# Redesigning a Minibinder against a LamG-like Jellyroll Fold Domain

The target is the LamG-like jellyroll fold domain-containing protein from *Adineta steineri*.

Target sequence: MTFGIANQSFSIALWIKPMSLRGILVHIPNQSTGDGWCMPLLGFNSSGILITQSSSLMIAAPTFPLNVWTHIAQTFSIQNGLQLYINGSLYQTVTGTSMTPPYQSMHVSIASQQMGGSSCMWGPIESRSYVGAFDELNIYNRQITTAEIASISS

Starting binder sequence: RDRDRLPMEYVSLQITMKKIDGNKPEYEVEVEVNASEELAKRLEEERLILRVEVEITVDGGQIDIRIRFFPVRPSEARR

Predicted structure:
């Protein structure tokens, strides 16, 4: 059983407007039903901190105001590591290796409570639905540049 | 962004991506939009529907997907 692809580059970006600091925003389940493995990539922990993660790599974001639009972009490549951008500005980088979305056949769940089975890579992200708004979702199978992030966050 | 965007607060997405041919960068992408009963009620009260724009670009093995939401009048949803 394969649980993604080693070190495949990716980027996911969206505007969020949280009504509460809870729940999963971006989640890669093995199956549309949530059975099997999963990779939660972006969501809030039990303390209301937004976590961006890729396998064992993790960045904890600063606290966001409720009911305010904030642009979030997370990117990964083996060369440059996991990166978190907030409102178009690089916040933090963490280098290392990761199991990443396979892009052969996969499901992406946004703001949904559907959770994977016992082999899900949970980490600190809470298994509940995000409550709030989101828009302008962008998904890439590459690490996008700072210029591209500036473009989509304007 | 203080735009009055009513419909985004209660939406979730399921995106399914399937590679059509393992030797070519061709993908089939399906997007399912799930709106809560509260959002559906608000849209009906405002005489609006939710238009979802999905843009998919596949070039040389690169995949770019963009999804945007527009609460529009039915006449505006024709495109």

Every structure here is a computer model, and every effect on binding was predicted by scoring those modelled interfaces, not measured.

1. The starting design serves as the first running best, and the first variant is R1P/Q62E/I65V. In the binder's N-terminal loop, Arg1 packs on target Trp15 and hydrogen-bonds to Trp69 and to the backbone of Ser154. On strand 4, Gln62 packs on target Arg142, and Ile65 pairs backbone to backbone with Ile139. The variant is a poorer predicted binder, so the starting design stays. Glu62 gains a salt bridge with Arg142 and Val65 keeps its pairing, but Pro1 retains only the Trp15 contact. The loss of Arg1's hydrogen bonds may outweigh the new salt bridge.

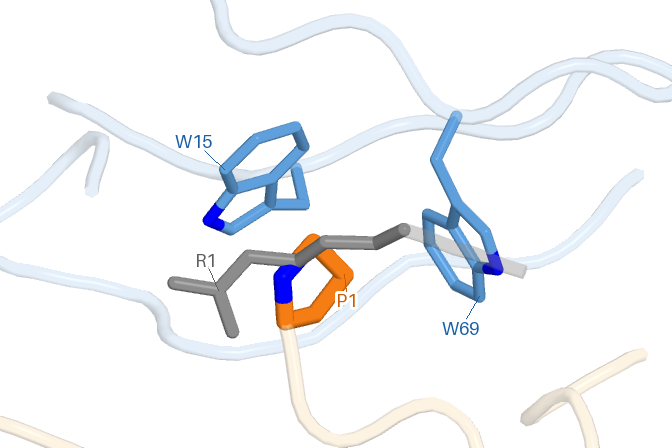
Close-up of R1P near target Trp15 and Trp69, with the old side chain gray, the new one orange, the target's residues blue, and the old binder laid onto the new pose. The close-ups each come from a single predicted structure, whose polar contacts are dashed; only those that persist from model to model count as bonds in the text.

2. The next variant is R1Q/E9L/I65S. Arg1 and Ile65 have the contacts just described, while Glu9, on strand 1, has no steady contact with the target. Predicted binding is far weaker, and the running best is unchanged. None of the three new residues has a reliable modelled position, so the contacts cannot explain the drop. One possibility is that polar Ser65 is a poor replacement for greasy Ile65.

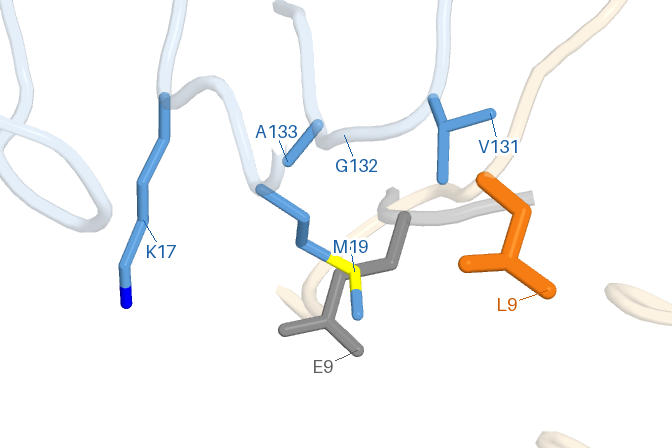
Close-up of E9L, with target Lys17, Met19, Val131, Gly132 and Ala133.

3. I67M/R68K/F69N changes three neighbours on strand 4. Ile67 packs on target Leu137 and pairs with its backbone, Arg68 packs on Glu136, and Phe69 packs on Phe134 while its backbone hydrogen-bonds to Asp135. The variant comes out behind in the prediction and is not carried forward. The model places none of the new side chains with confidence. Asn69 is polar and lacks an aromatic ring, which may cost contact with Phe134.

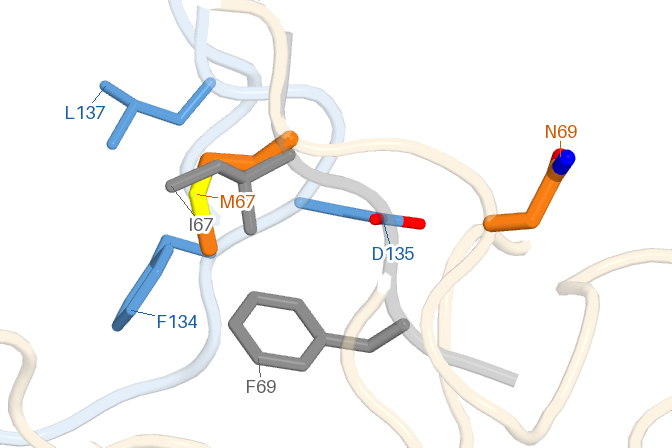
Close-up of I67M and F69N, with target Phe134, Asp135 and Leu137.

4. In E9Q/D64S/R66V, two charged contacts are at stake: Asp64 packs on target Tyr140 and forms a salt bridge with Arg142, while Arg66 packs on Asn138 and forms one with Glu136. Glu9 still has no steady partner. The score barely separates this variant from the running best, which is kept. Both salt bridges go, though Ser64 and Val66 keep their packing. Gln9 now packs on target Ala133, and the binder's Arg3 forms a salt bridge with Glu136. These gains may offset the losses.

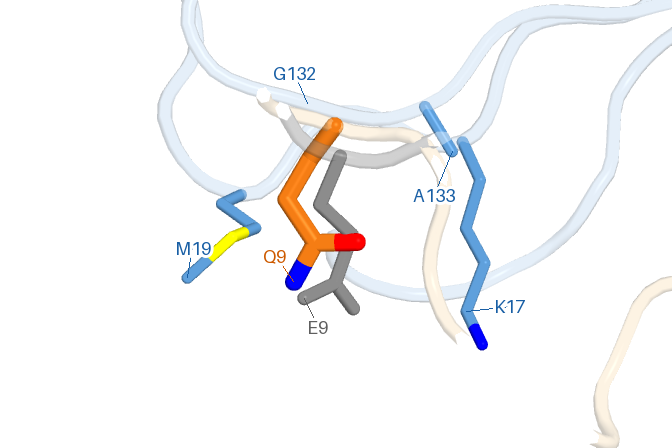
Close-up of E9Q, with target Lys17, Met19, Gly132 and Ala133.

5. R3W/S12H/I63H places three aromatic side chains. Arg3 rests only lightly against target Trp69, Ser12 has no steady contact, and Ile63 packs on Asn141 and shares backbone hydrogen bonds with it. By the score, the variant is far inferior, and the running best stands. No trustworthy placement emerges for any of the three. Histidine is more polar than isoleucine, so it may suit position 63 poorly, but the trio does not isolate that change.

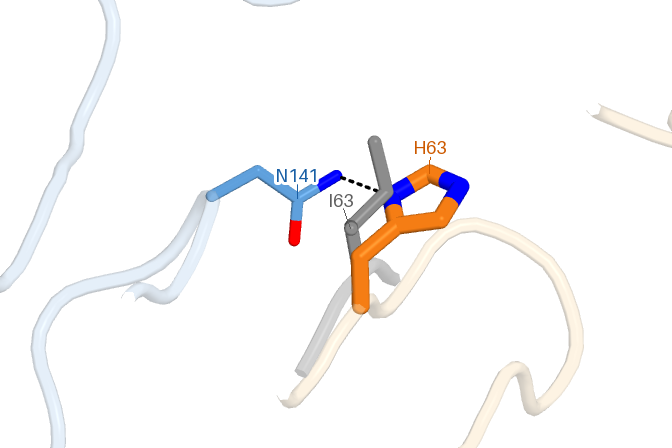
Close-up of I63H beside target Asn141.

6. R5D/M17R/R66Q alters a loop residue without steady contacts (Arg5), a strand 1 residue packed on target Tyr103 (Met17), and Arg66, with its salt bridge to Glu136 and packing on Asn138. This variant is a better predicted binder and becomes the running best. The whole pose shifts. Asp5 forms a salt bridge with target Lys17, Gln66 hydrogen-bonds to Asn138, and Arg17 has no steady contact. Elsewhere, binder Val11 packs on Ile110 and Phe134, and Leu13 on Ile139. The opposite charges of Asp5 and Lys17 plausibly help, but the three changes cannot be separated.

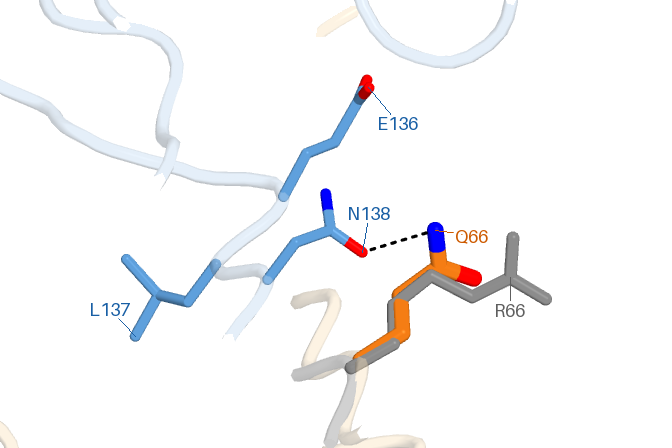
Close-up of R66Q, with target Glu136, Leu137 and Asn138.

7. R1F/S12F/I67R is built on the new running best. In the shifted pose, Arg1 only grazes target Trp15 and Ser154, and Ser12 only grazes Val108. Ile67 packs on Leu137 and pairs with the backbones of Glu136 and Leu137. A large predicted loss follows, and the variant is dropped. The new side chains have no dependable modelled positions. A likely contributor is Arg67, which puts a charge where a greasy side chain had met Leu137.

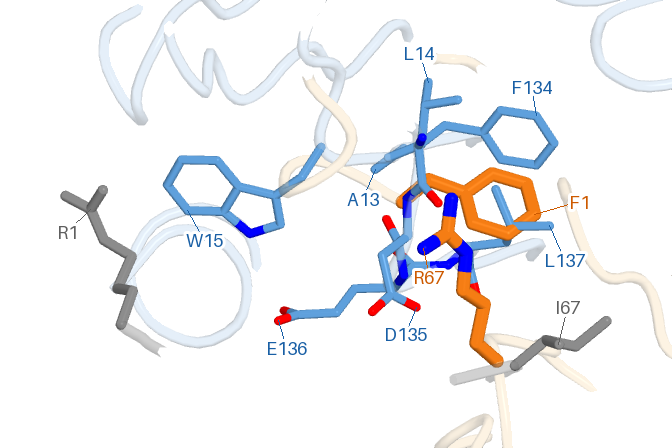
Close-up of I67R and R1F, the variant laid onto the earlier design's pose, with target residues including Trp15, Phe134, Glu136 and Leu137.

8. L13V/Q14T/I67V makes gentler changes. On strand 1, Leu13 packs on target Val108 and Ile139 and pairs with Val108's backbone, while Gln14 packs on His107. Ile67 is as before. The variant is inferior by the score, so the running best remains. Yet most contacts survive: Val13 loses only its packing on Val108, Val67 keeps all of its contacts, and Thr14 adds a hydrogen bond to His107. The contacts do not clearly explain the result.

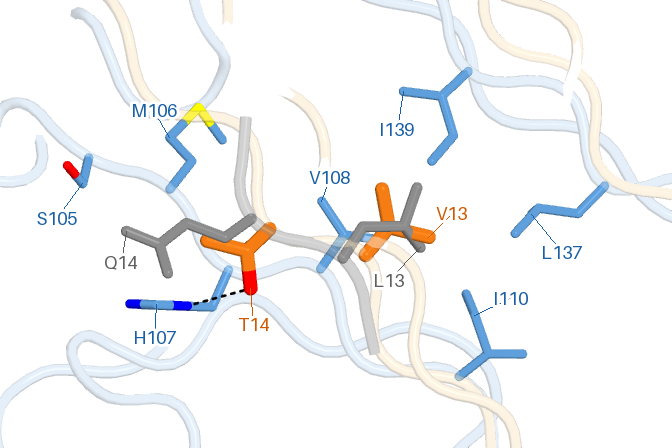
Close-up of L13V and Q14T, with target residues including His107, Val108 and Ile139.

9. R1K/E9S/F69A includes two positions that touch the target only lightly, 1 and 9. Phe69 does more, packing on target Phe134 and Asp135 as its backbone hydrogen-bonds to Asp135. Predicted binding is much weaker, and the variant is set aside. Its new residues cannot be placed reliably. Alanine is far smaller than phenylalanine and has no ring, so lost packing at position 69 is a reasonable suspect.

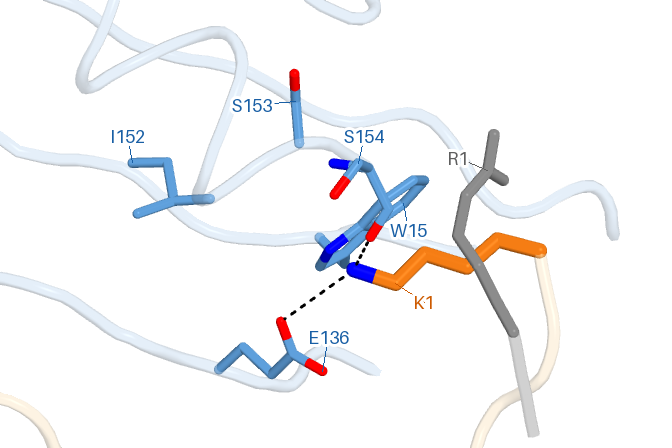
Close-up of R1K, with target residues including Trp15, Glu136 and Ser154.

10. P7R/E9Q/I15V touches the loop and strand 1. Pro7 brushes target Gly132 and Ala133, Glu9 brushes residues around Ala111, and Ile15 packs on Phe3 and pairs with Met106's backbone. The variant falls far behind in the prediction, leaving the running best in place. Val15 loses both the packing and the pairing, Arg7 and Gln9 make only slight contact, and Gln66 loses its hydrogen bond to Asn138. Valine's smaller side chain may fill the space at position 15 less well.

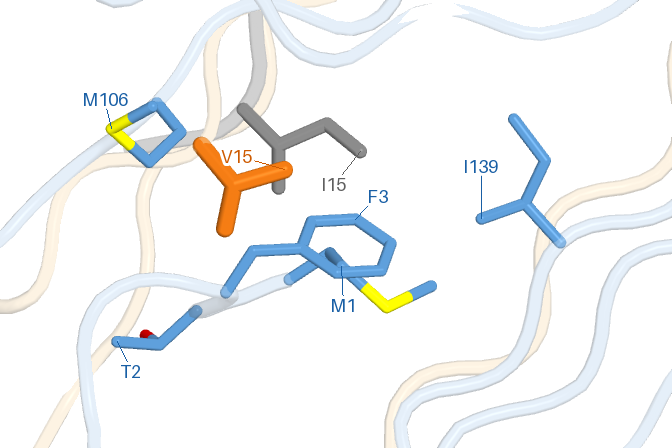
Close-up of I15V, with target Met1, Thr2, Phe3, Met106 and Ile139.

11. R3K/Y27F/D64R replaces three residues with clear roles. Arg3 packs on target Trp15, Trp69 and Glu136 and forms a salt bridge with Glu136. Tyr27, on strand 2, packs on Phe3 and hydrogen-bonds to Asn141. Asp64 still packs on Tyr140 and bridges to Arg142. The result is a predicted loss, and the running best holds. Lys3 has no steady contact, Phe27 packs on Met1 but lacks the hydrogen bond, and Arg64 hydrogen-bonds to Asn138 and Tyr140. Arg64 also places a positive charge near target Arg142, which is probably unfavorable.

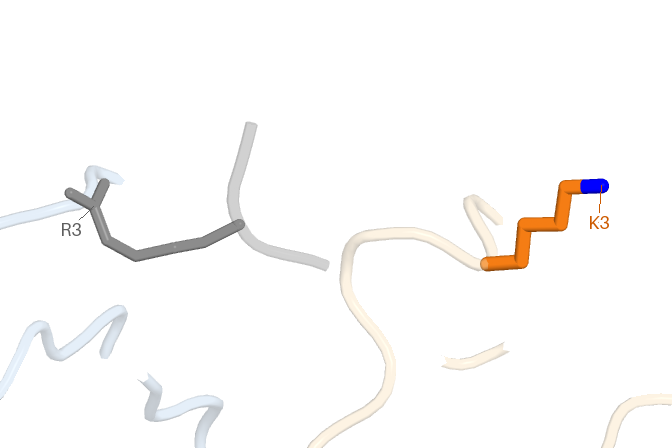
Close-up of R3K, the old binder laid onto the new pose, with no target residue close enough to be drawn.

12. I15L/G61P/F69I returns to Ile15 and Phe69, whose contacts are unchanged, and adds Gly61, a loop residue whose backbone hydrogen-bonds to target Asn141. The variant is a far poorer predicted binder and is not adopted. Leu15 keeps its backbone pairing but not its packing on Phe3, and Pro61 keeps its hydrogen bond. Ile69 only skims Asp135 and no longer packs on Phe134. Isoleucine has no aromatic ring, which may matter beside that phenylalanine.

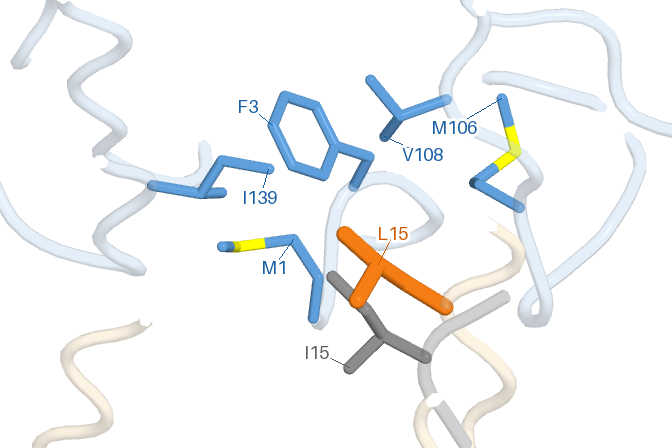
Close-up of I15L, with target Met1, Phe3, Met106, Val108 and Ile139.

13. P7V/S12T/Q14T combines Pro7, which brushes target Gly132 and Ala133, Ser12, which brushes Val108, and Gln14, which packs on His107. This variant comes out ahead in the prediction and becomes the running best. Val7 packs on Met19, Gly132 and Ala133, Thr12 packs on Ser109, and Thr14 adds a hydrogen bond to His107. Asp5 also gains one to Trp69, while Phe69's packing moves from Phe134 to Leu137. Greasy Val7 seems well matched to its nonpolar neighbours, though the credit belongs to the trio.

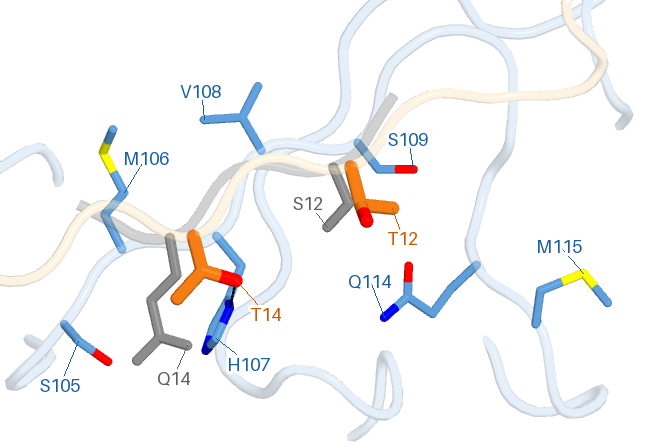
Close-up of Q14T and S12T, with target residues including His107, Val108 and Ser109.

14. Q62E/Q66H/F69N adds polar groups or charge along strand 4. Gln62 packs on target Arg142, Gln66 lightly touches Leu137 and Asn138, and Phe69 packs on Asp135 and Leu137. There is a large predicted loss, and the running best is retained. This happens even though Glu62 forms a salt bridge with Arg142, His66 hydrogen-bonds to Glu136, and Asn69 hydrogen-bonds to Asp135. Asn69 does lose Phe69's packing, and a small polar side chain may not make up for a large aromatic one.

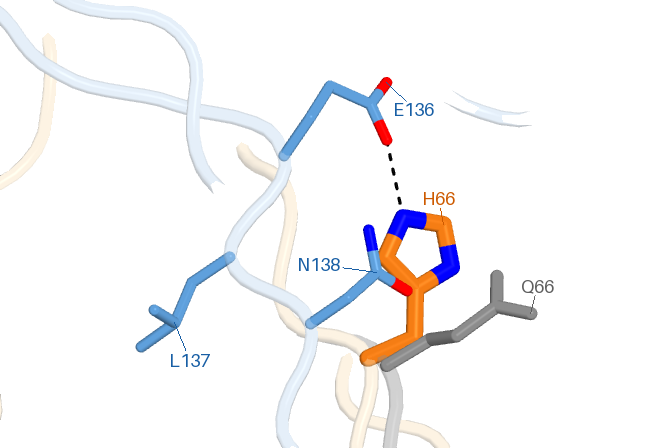
Close-up of Q66H, with target Glu136, Leu137 and Asn138.

15. L13V/I63L/I67V exchanges greasy side chains for other greasy ones. Leu13 packs on target Val108, Ile63 packs on Met1 and Asn141, and all three residues pair with the target's backbone. The variant scores about level with the running best, which is not replaced. Every backbone pairing survives. Val13 packs on Ile139 instead of Val108, and Leu63 loses its side-chain packing. Similar nonpolar character may explain why the trio is tolerated.

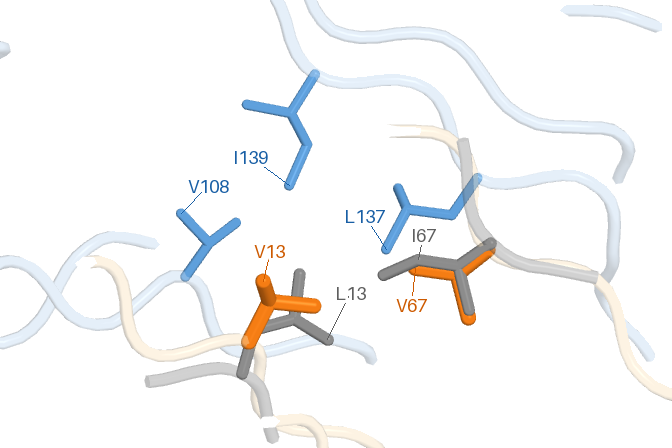
Close-up of L13V and I67V, with target Val108, Leu137 and Ile139.

16. M8I/Y10E/I67V pairs a loop change with two strand changes. Met8 packs on target Phe134, Tyr10 packs on Ser112, and Ile67 pairs with Leu137. The variant is much inferior by the score, and the running best is unchanged. Val67 keeps its pairing and even packs on Leu137, but Ile8 and Glu10 make only glancing contact. Replacing aromatic Tyr10 with a charged side chain may contribute, though M8I is an equally open suspect.

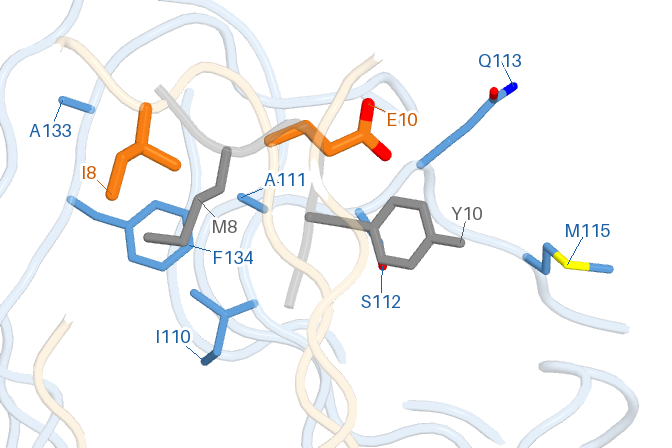
Close-up of Y10E and M8I, with target residues including Ser112, Ala133 and Phe134.

17. R3H/E9A/Y10R changes Arg3, which packs on target Trp15 and Trp69 and forms a salt bridge with Glu136, along with Glu9, which only brushes Ala111 and Tyr130, and Tyr10, packed on Ser112. Predicted binding is far weaker, and the running best survives. His3 still packs on both tryptophans and Glu136, but without the salt bridge. Ala9 gains packing on Phe134, whereas Arg10 barely meets Ser112. Losing the charge pairing at position 3 is one plausible cause.

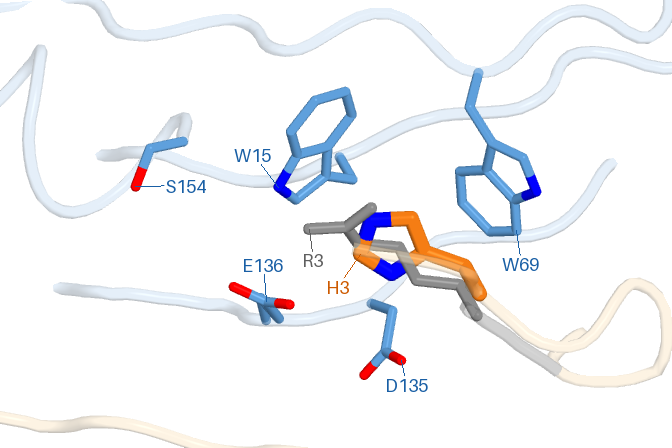
Close-up of R3H, with target Trp15, Trp69, Asp135, Glu136 and Ser154.

The overall best is therefore the variant from paragraph 13, which also carries R5D/M17R/R66Q. It is a far better predicted binder than the starting design.

Final binder sequence: RDRDDLVMEYVTLTITRKKIDGNKPEYEVEVEVNASEELAKRLEEERLILRVEVEITVDGGQIDIQIRFFPVRPSEARR

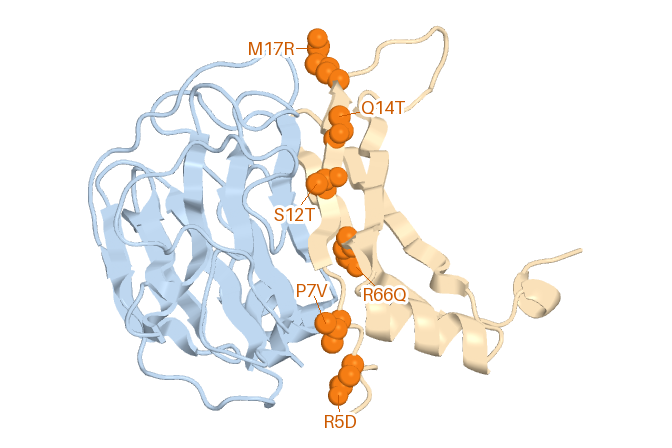
The whole final complex, with the target pale blue, the binder pale orange, and the side chains that differ from the start shown as orange spheres.

**What this target wants from a binder**

The predictions favor two binder strands that pair with the target's backbone: strand 1 along Met106 to Ile110, and strand 4 along Asp135 to Asn141. Most changes were tested in groups, so these lessons are tendencies.

On strand 4, positions 63, 65 and 67 favor greasy side chains. Variants with a polar or charged residue there all trail, while leucine at 63 and valine at 67 appear in a trio that holds level. Position 69 favors phenylalanine; groups with asparagine, alanine or isoleucine all fall behind. At 64, aspartate suits target Arg142, serine appears in a level trio, and arginine is best avoided. Glutamate at 62 gains a salt bridge, yet both of its groups lose.

On strand 1, isoleucine is favored at 15, since groups with valine or leucine trail badly. Tyrosine is favored at 10 over a charged residue. Threonine at 12 belongs to the winning trio, while groups with histidine or phenylalanine lose. Threonine at 14 appears in both a winning and a losing group, so its own value is unsettled.

In the N-terminal loop, arginine at 3 suits Trp15, Trp69 and Glu136, aspartate at 5 suits Lys17, and a modest greasy residue at 7 suits Met19, Gly132 and Ala133. The broad caution is that a new hydrogen bond or salt bridge does not reliably repay lost greasy or aromatic packing.